The target is a MerR family transcriptional regulator.

Target sequence: MKKTTLRSDTVEALSLQDLCRFCHADETWVVDLVEHGVLEPVGSTSGNWRFVGTNIVRAKKARRLNRDLGINTAGVALVLALLEERDTIMRRLAQHEPV

Starting nanobody, numbered sequentially along the chain: EVQLLESGGGLVQPGGSLRLSCAASGFPFLFYAMSWVRQAPGKGPEWVSGILGVLGSTYYADSVQGRFTISRDNSKNTLYLQMNSLRAEDTAVYYCARHGANSSDFGEGSLLFRSRGQGTLVTVSS

The predicted pose of the binder on its target:
Amino acid sequence: MKKTTLRSDTVEALSLQDLCRFCHADETWVVDLVEHGVLEPVGSTSGNWRFVGTNIVRAKKARRLNRDLGINTAGVALVLALLEERDTIMRRLAQHEPV
Amino acid sequence: EVQLLESGGGLVQPGGSLRLSCAASGFPFLFYAMSWVRQAPGKGPEWVSGILGVLGSTYYADSVQGRFTISRDNSKNTLYLQMNSLRAEDTAVYYCARHGANSSDFGEGSLLFRSRGQGTLVTVSS
């Protein structure tokens, strides 16, 4: 039963090397994302980092922005922050509109 | 390591004002939504106010709307709460809280508990 039941936690932690492979990127690029606050791994050093949940999604978005549009890492951080803040504003507006 | 240090609390009479500060370090402050959360003695935590990082939009609980003003100075990595027209029911320990990297769901208790300071006590008493 436990193998056929709903699993809420399906995402394994990715190491730095696993994330690089997943994103088709090198380690210096991922380290740069962490330094700019795009990613927030668990762990004290890059050898111990684990990336879970929304950090994996953000890494893929960052890869597309960088590869497809040529946006540098500081610009990626800004774009992602703005998109997420836009979503927050839209959710707050919806909360105030339903009467 | 994320560090949040609240200050500015104290004893004040009803109708008075206080300004709280929160010094933040260990993360790129600009990109994180921030909140003030308070906890009165014997009660659970209550979200008070929140502010977006880049866009700076502000949000308030109904109980403080019009009396409290949240602000931030991204150049100093500091969050503020200006509290005016204080009432006895505002008595609480006030906490500065950082939201997750891609979360700005104000009022979510679990996210607020993950990254907050030790708090500063505000007592409103005659």

All structures and effects on binding described here come from computed models of the complex, not from measurements.

## Candidate 1: Tyr59Lys

Tyr59, in the binder's CDR2 loop, rests against target Arg92. With lysine in its place, the design is far less likely to bind, by the model. No reliable pose emerges. Lysine plausibly removes a flat surface for the arginine and adds a repelling charge. The starting design remains the current lead.

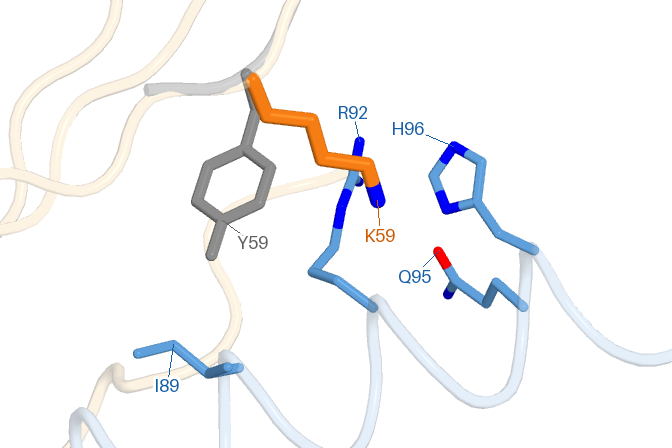
Tyr59Lys overlaid on the starting pose near target Arg92, with the old side chain gray, the new one orange and target residues blue. Throughout, dashed lines are the polar contacts of just the one model drawn; the description keeps to bonds found in a majority of the models.

## Candidate 2: Phe106Gln

Glutamine replaces Phe106 of CDR3, which only grazes target Thr88 and Arg92. The model rates binding much less likely and cannot place the nanobody with confidence. Such light contacts do not explain the loss, though the ring may support the loop's shape.

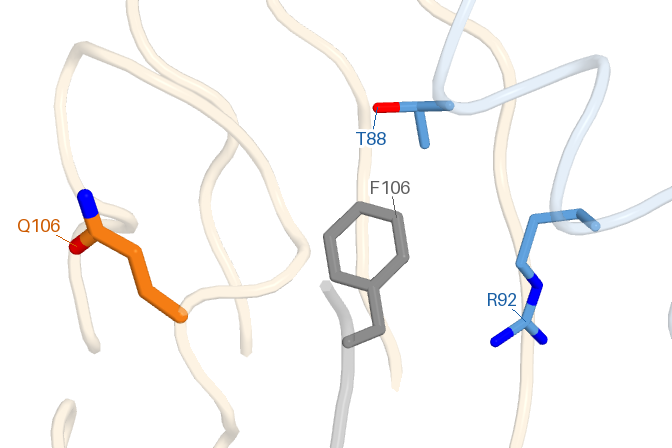
Phe106Gln overlaid on the starting pose near target Thr88 and Arg92.

## Candidate 3: Ala101Glu and Asn102Asp

Two CDR3 residues become acidic. Ala101 brushes target Glu40, Arg58 and Glu84, while Asn102 hydrogen-bonds to target Thr54 and touches Arg58 and Glu84. This candidate is predicted to be far less likely to bind. It has no dependable pose. Repulsion from the target's glutamates is plausible, but neither mutation can be blamed alone.

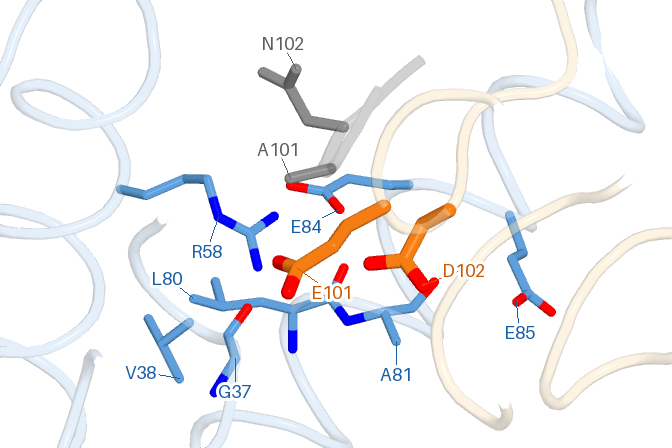
Ala101Glu and Asn102Asp overlaid on the starting pose near target Arg58 and Glu84.

## Candidate 4: Ala101His and Glu108Ser

The lightly engaged Ala101 becomes histidine, and Glu108, a CDR3 residue with no stable target contact, becomes serine. By the model, binding is far more likely, and both mutations enter the current lead.

His101 hydrogen-bonds to the target's Gly37 backbone and to Arg58, against which it also packs. Ser108 finds no steady partner. The pose shifts, costing contacts that include the salt bridge from binder Asp105 to target Arg91. Histidine may span a gap that alanine cannot, although this pair does not separate the two mutations' effects.

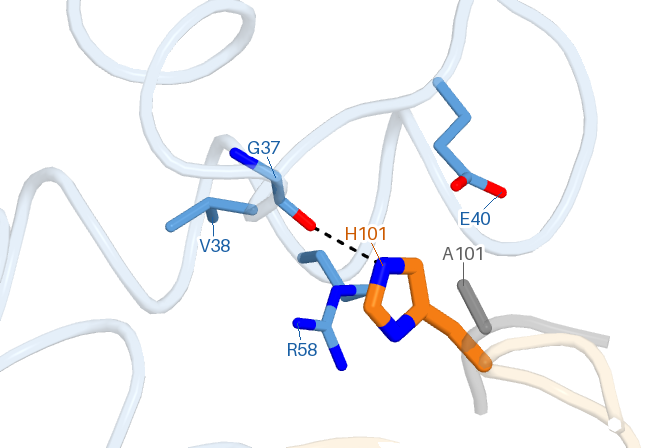
Ala101His with target Gly37, Val38, Glu40 and Arg58.

## Candidate 5: Leu52Gly

Leu52 in CDR2 lies against target Glu85, Thr88 and Ile89. Reducing it to glycine makes binding less likely in the model. Gly52 scarcely reaches Glu85, and although binder Gly56 and Ser57 gain backbone hydrogen bonds to that glutamate, they apparently cannot replace leucine's packing.

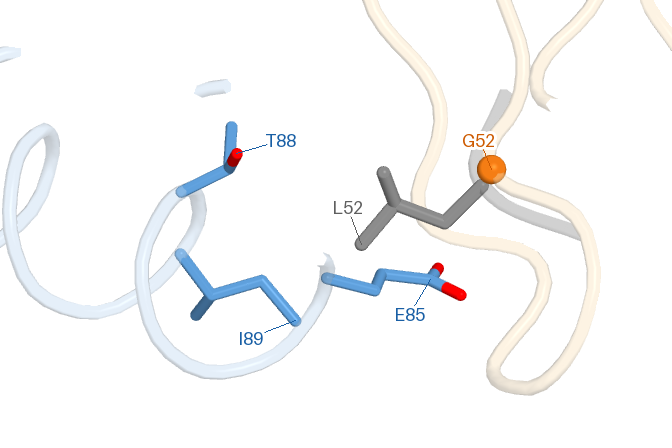
Leu52Gly with target Glu85, Thr88 and Ile89.

## Candidate 6: Asn102Gly

Glycine next replaces CDR3's Asn102, which in the current lead packs only against target Thr54. The candidate is more likely to bind, by the model, and is carried forward.

The Gly102 backbone hydrogen-bonds to target Glu84. Binder Ser104 gains backbone bonds to target Thr88 and Arg91, and binder Asp105 recovers its salt bridge. Losing the side chain probably lets the loop settle against the target helix.

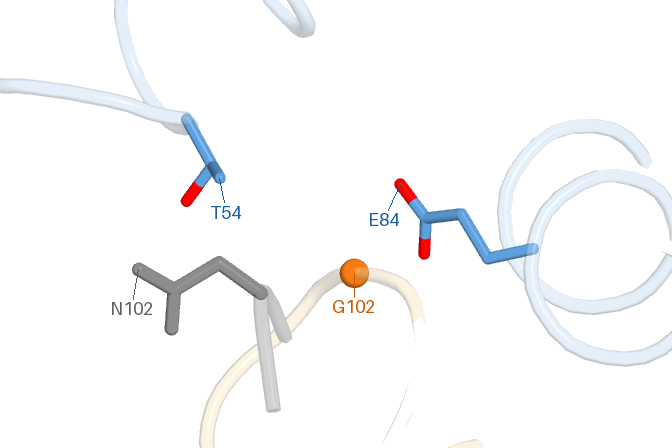
Asn102Gly with target Thr54 and Glu84.

## Candidate 7: Phe31Leu

Phe31 in CDR1 covers target Ala77, Leu78 and Ala81. A leucine here leaves the design about as likely to bind in the model, and the current lead keeps phenylalanine. Leucine touches the same residues, suggesting that this nonpolar patch does not require an aromatic ring.

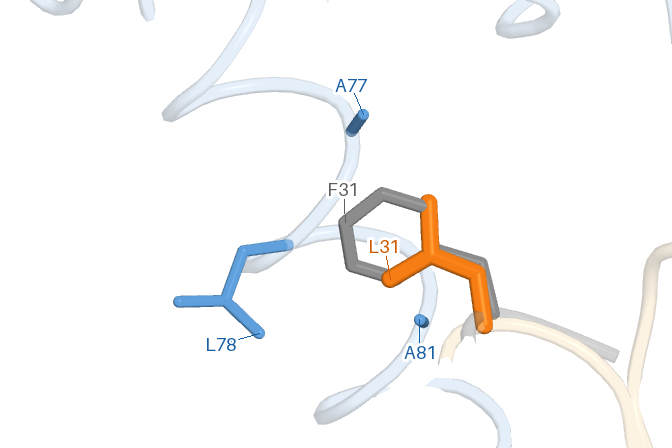
Phe31Leu with target Ala77, Leu78 and Ala81.

## Candidate 8: Leu55Trp

Tryptophan replaces CDR2's Leu55, which contacts target Leu82, Glu85 and Ile89 and bonds to Glu85 through its backbone. Binding becomes far less likely, according to the model. Trp55 keeps these contacts, but CDR3 loses polar links to target Thr88, Arg91 and Arg92. The bulky ring may disturb how the neighboring loop sits.

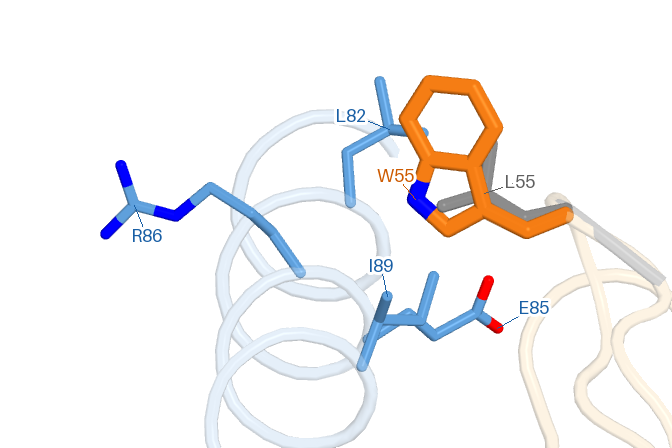
Leu55Trp with target Leu82, Glu85, Arg86 and Ile89.

## Candidate 9: Arg98His and Ser103Arg

In CDR3, Arg98 forms a salt bridge with target Glu40, and Ser103 touches target Asp87. With histidine and arginine respectively, the modelled chance of binding falls steeply. Neither new residue holds a target contact, and the loop loses links to target Thr88, Arg91 and Arg92. The missing bridge to Glu40 may matter, but so may the larger side chain at 103.

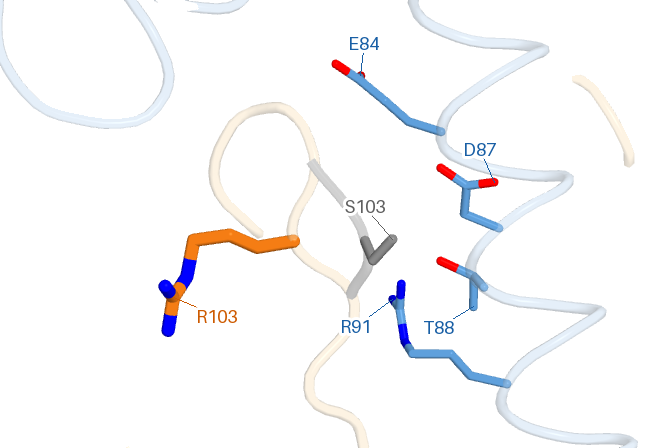
Ser103Arg with target Glu84, Asp87, Thr88 and Arg91.

## Candidate 10: Gly102Leu

Binder Gly102, whose backbone bonds to target Glu84, becomes leucine. The model finds this candidate less likely to bind. Leucine packs against target Thr54 and Glu84, but the hydrogen bonds and salt bridge gained with glycine disappear. Like asparagine, it seems to obstruct the loop's close approach.

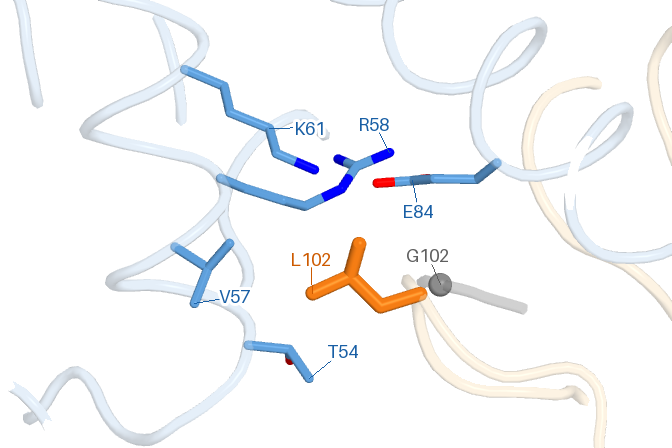
Gly102Leu with target Thr54, Arg58 and Glu84.

## Candidate 11: His101Gly

Binder His101 bonds to target Gly37 and Arg58 and lies against Glu40. Exchanged for glycine, it gives a design far less likely to bind, by the model. No trustworthy pose results. This single mutation supports the inference that the histidine side chain anchors CDR3.

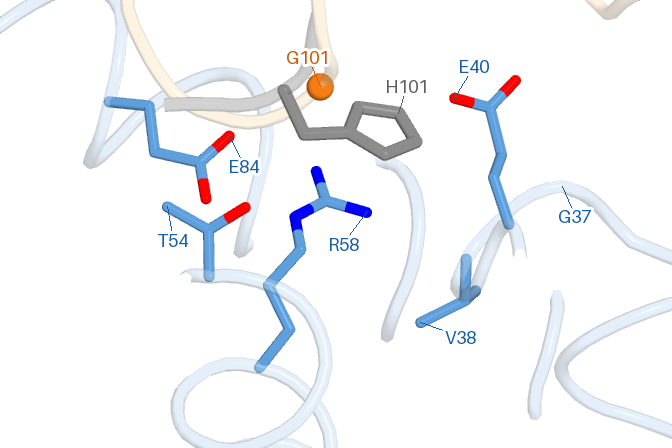
His101Gly overlaid on the current lead's pose near target Gly37, Glu40 and Arg58.

## Candidate 12: Tyr32Phe

Tyr32 in CDR1 packs against target Glu40 and hydrogen-bonds to both it and the Gly37 backbone. Phenylalanine removes the hydroxyl group. The model judges binding more likely, making this the current lead.

The ring still meets Glu40, and binder Ser103 gains a hydrogen bond to target Arg91. The local contacts do not explain the gain. Perhaps the hydroxyl's bonds do not repay the cost of removing it from water.

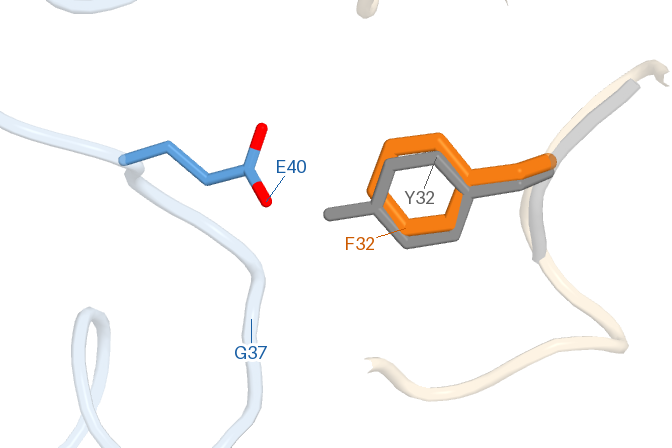
Tyr32Phe with target Gly37 and Glu40.

## Candidate 13: Phe32Arg and Ser57Arg

Arginines replace binder Phe32, which rests on target Glu40, and CDR2's Ser57, which rests on target Ile89. The resulting design is computed to be much less likely to bind. Arg32 forms a salt bridge with Glu40 and Arg57 still touches Ile89, yet binder Ser103 and Ser104 lose their bonds to target Arg91. Either long side chain could be unsettling the fit.

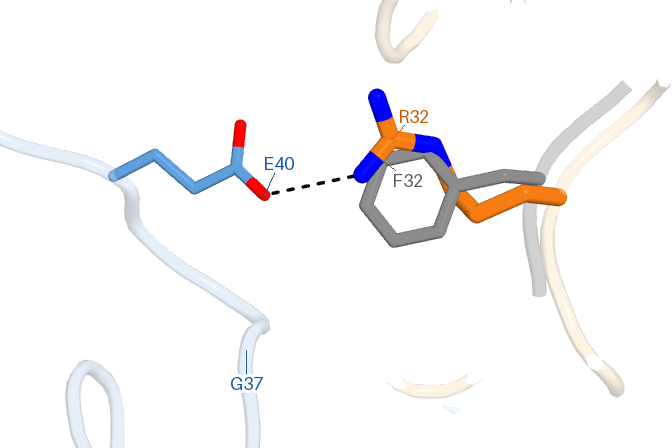
Phe32Arg with target Gly37 and Glu40.

## Candidate 14: His101Gly

Glycine again replaces binder His101, which in the Phe32 background contacts target Leu39 as well as Gly37, Glu40 and Arg58. By the model, binding is far less likely. This time Gly101 makes a backbone bond to Glu40, but CDR3 loses hydrogen bonds to target Thr88 and Arg91, consistent with histidine positioning the rest of the loop.

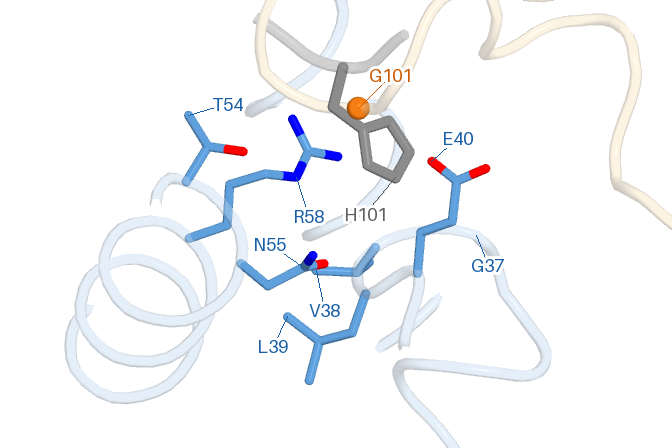
His101Gly with target Gly37, Leu39, Glu40 and Arg58.

## Candidate 15: Ser103Tyr

Binder Ser103, now touching target Asp87 and bonded to Arg91, becomes tyrosine. The predicted likelihood of binding is essentially unchanged, so serine stays. Tyrosine lies against target Thr88 and Arg91, and this packing may offset the hydrogen bonds lost to Arg91.

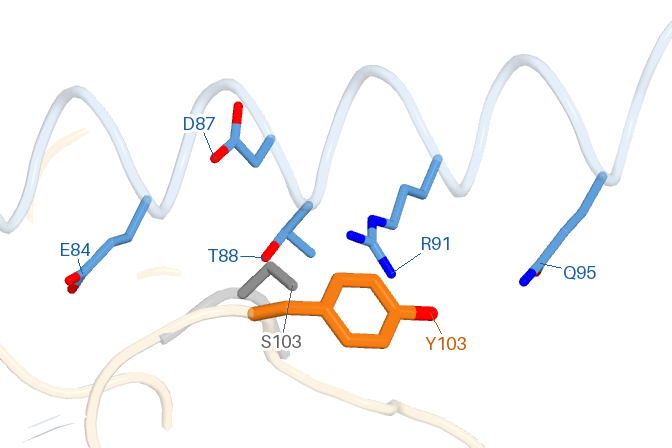
Ser103Tyr with target Asp87, Thr88 and Arg91.

## Candidate 16: Tyr59Gln

Glutamine replaces binder Tyr59, which still lies against target Arg92. This design is less likely to bind, by the model. Gln59 keeps the contact, but CDR3 loses hydrogen bonds to target Glu84, Thr88 and Arg91. As with lysine, a flexible chain seems a poor substitute for the flat ring.

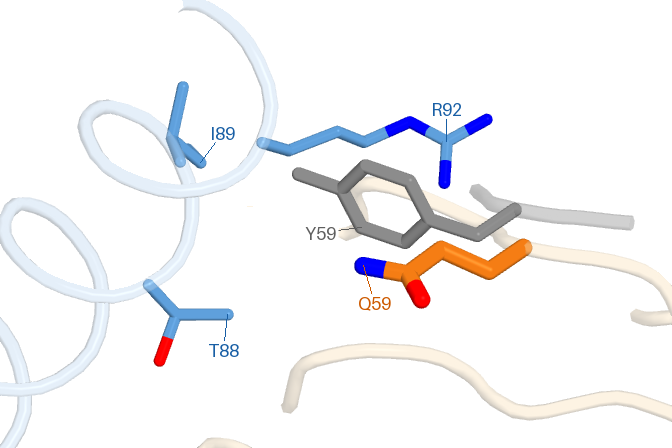
Tyr59Gln with target Thr88, Ile89 and Arg92.

## Candidate 17: His101Asp and Ser103His

Aspartate replaces binder His101, the partner of target Gly37 and Arg58, while histidine replaces Ser103 beside target Asp87 and Arg91. The model makes binding far less likely and offers no convincing pose. An acid near target Glu40 may be unfavorable, as suspected in candidate 3, though both cases include a second mutation.

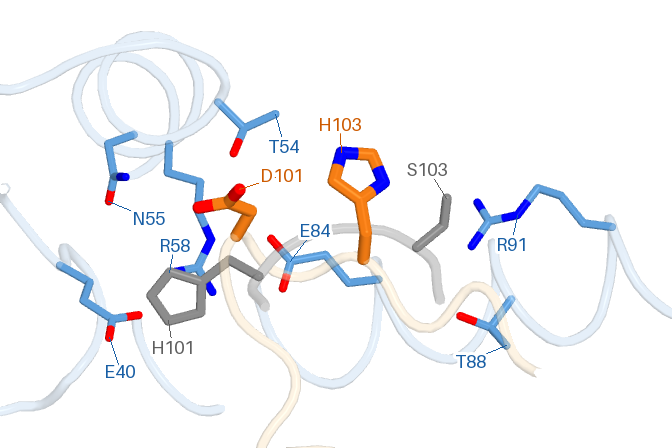
His101Asp and Ser103His overlaid on the current lead's pose near target Glu40, Arg58 and Arg91.

## What the predictions favor

Candidate 12 is the best design overall. It carries Tyr32Phe, Ala101His, Asn102Gly and Glu108Ser and is, by the model, far more likely to bind than the start.

Final sequence: EVQLLESGGGLVQPGGSLRLSCAASGFPFLFFAMSWVRQAPGKGPEWVSGILGVLGSTYYADSVQGRFTISRDNSKNTLYLQMNSLRAEDTAVYYCARHGHGSSDFGSGSLLFRSRGQGTLVTVSS

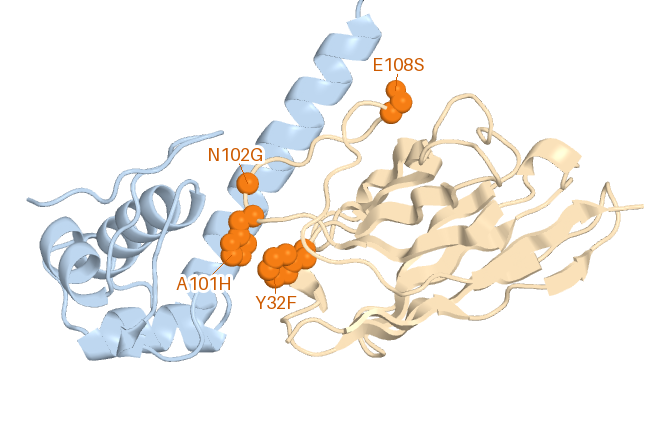
The final complex, with the target pale blue, the binder pale orange and side chains that differ from the start as orange spheres.

The predictions favor nonpolar packing along the target helix running through Ala77 to Arg92. On the binder, this means phenylalanine or leucine at 31, leucines at 52 and 55, and tyrosine's ring at 59, while the backbone of residues 53 to 55 bonds to target Glu85.

Against the target loop from Gly37 to Glu40, the preferred binder residues are phenylalanine at 32 and histidine at 101, which also reaches target Arg58. Binder Arg98 supplies a salt bridge there, although its contribution is not isolated. Glycine at 102 appears to let CDR3 hydrogen-bond along the helix, and 103 accepts serine or tyrosine.

The models disfavor glycine at binder positions 52 and 101, tryptophan at 55, added bulk at 102, and the tested polar replacements for the rings at 59 and 106. Paired mutations also suggest caution with acids at 101 and 102 and arginines at 32, 57 and 103. A new local contact seems of little value when it costs CDR3 its network of hydrogen bonds to the target.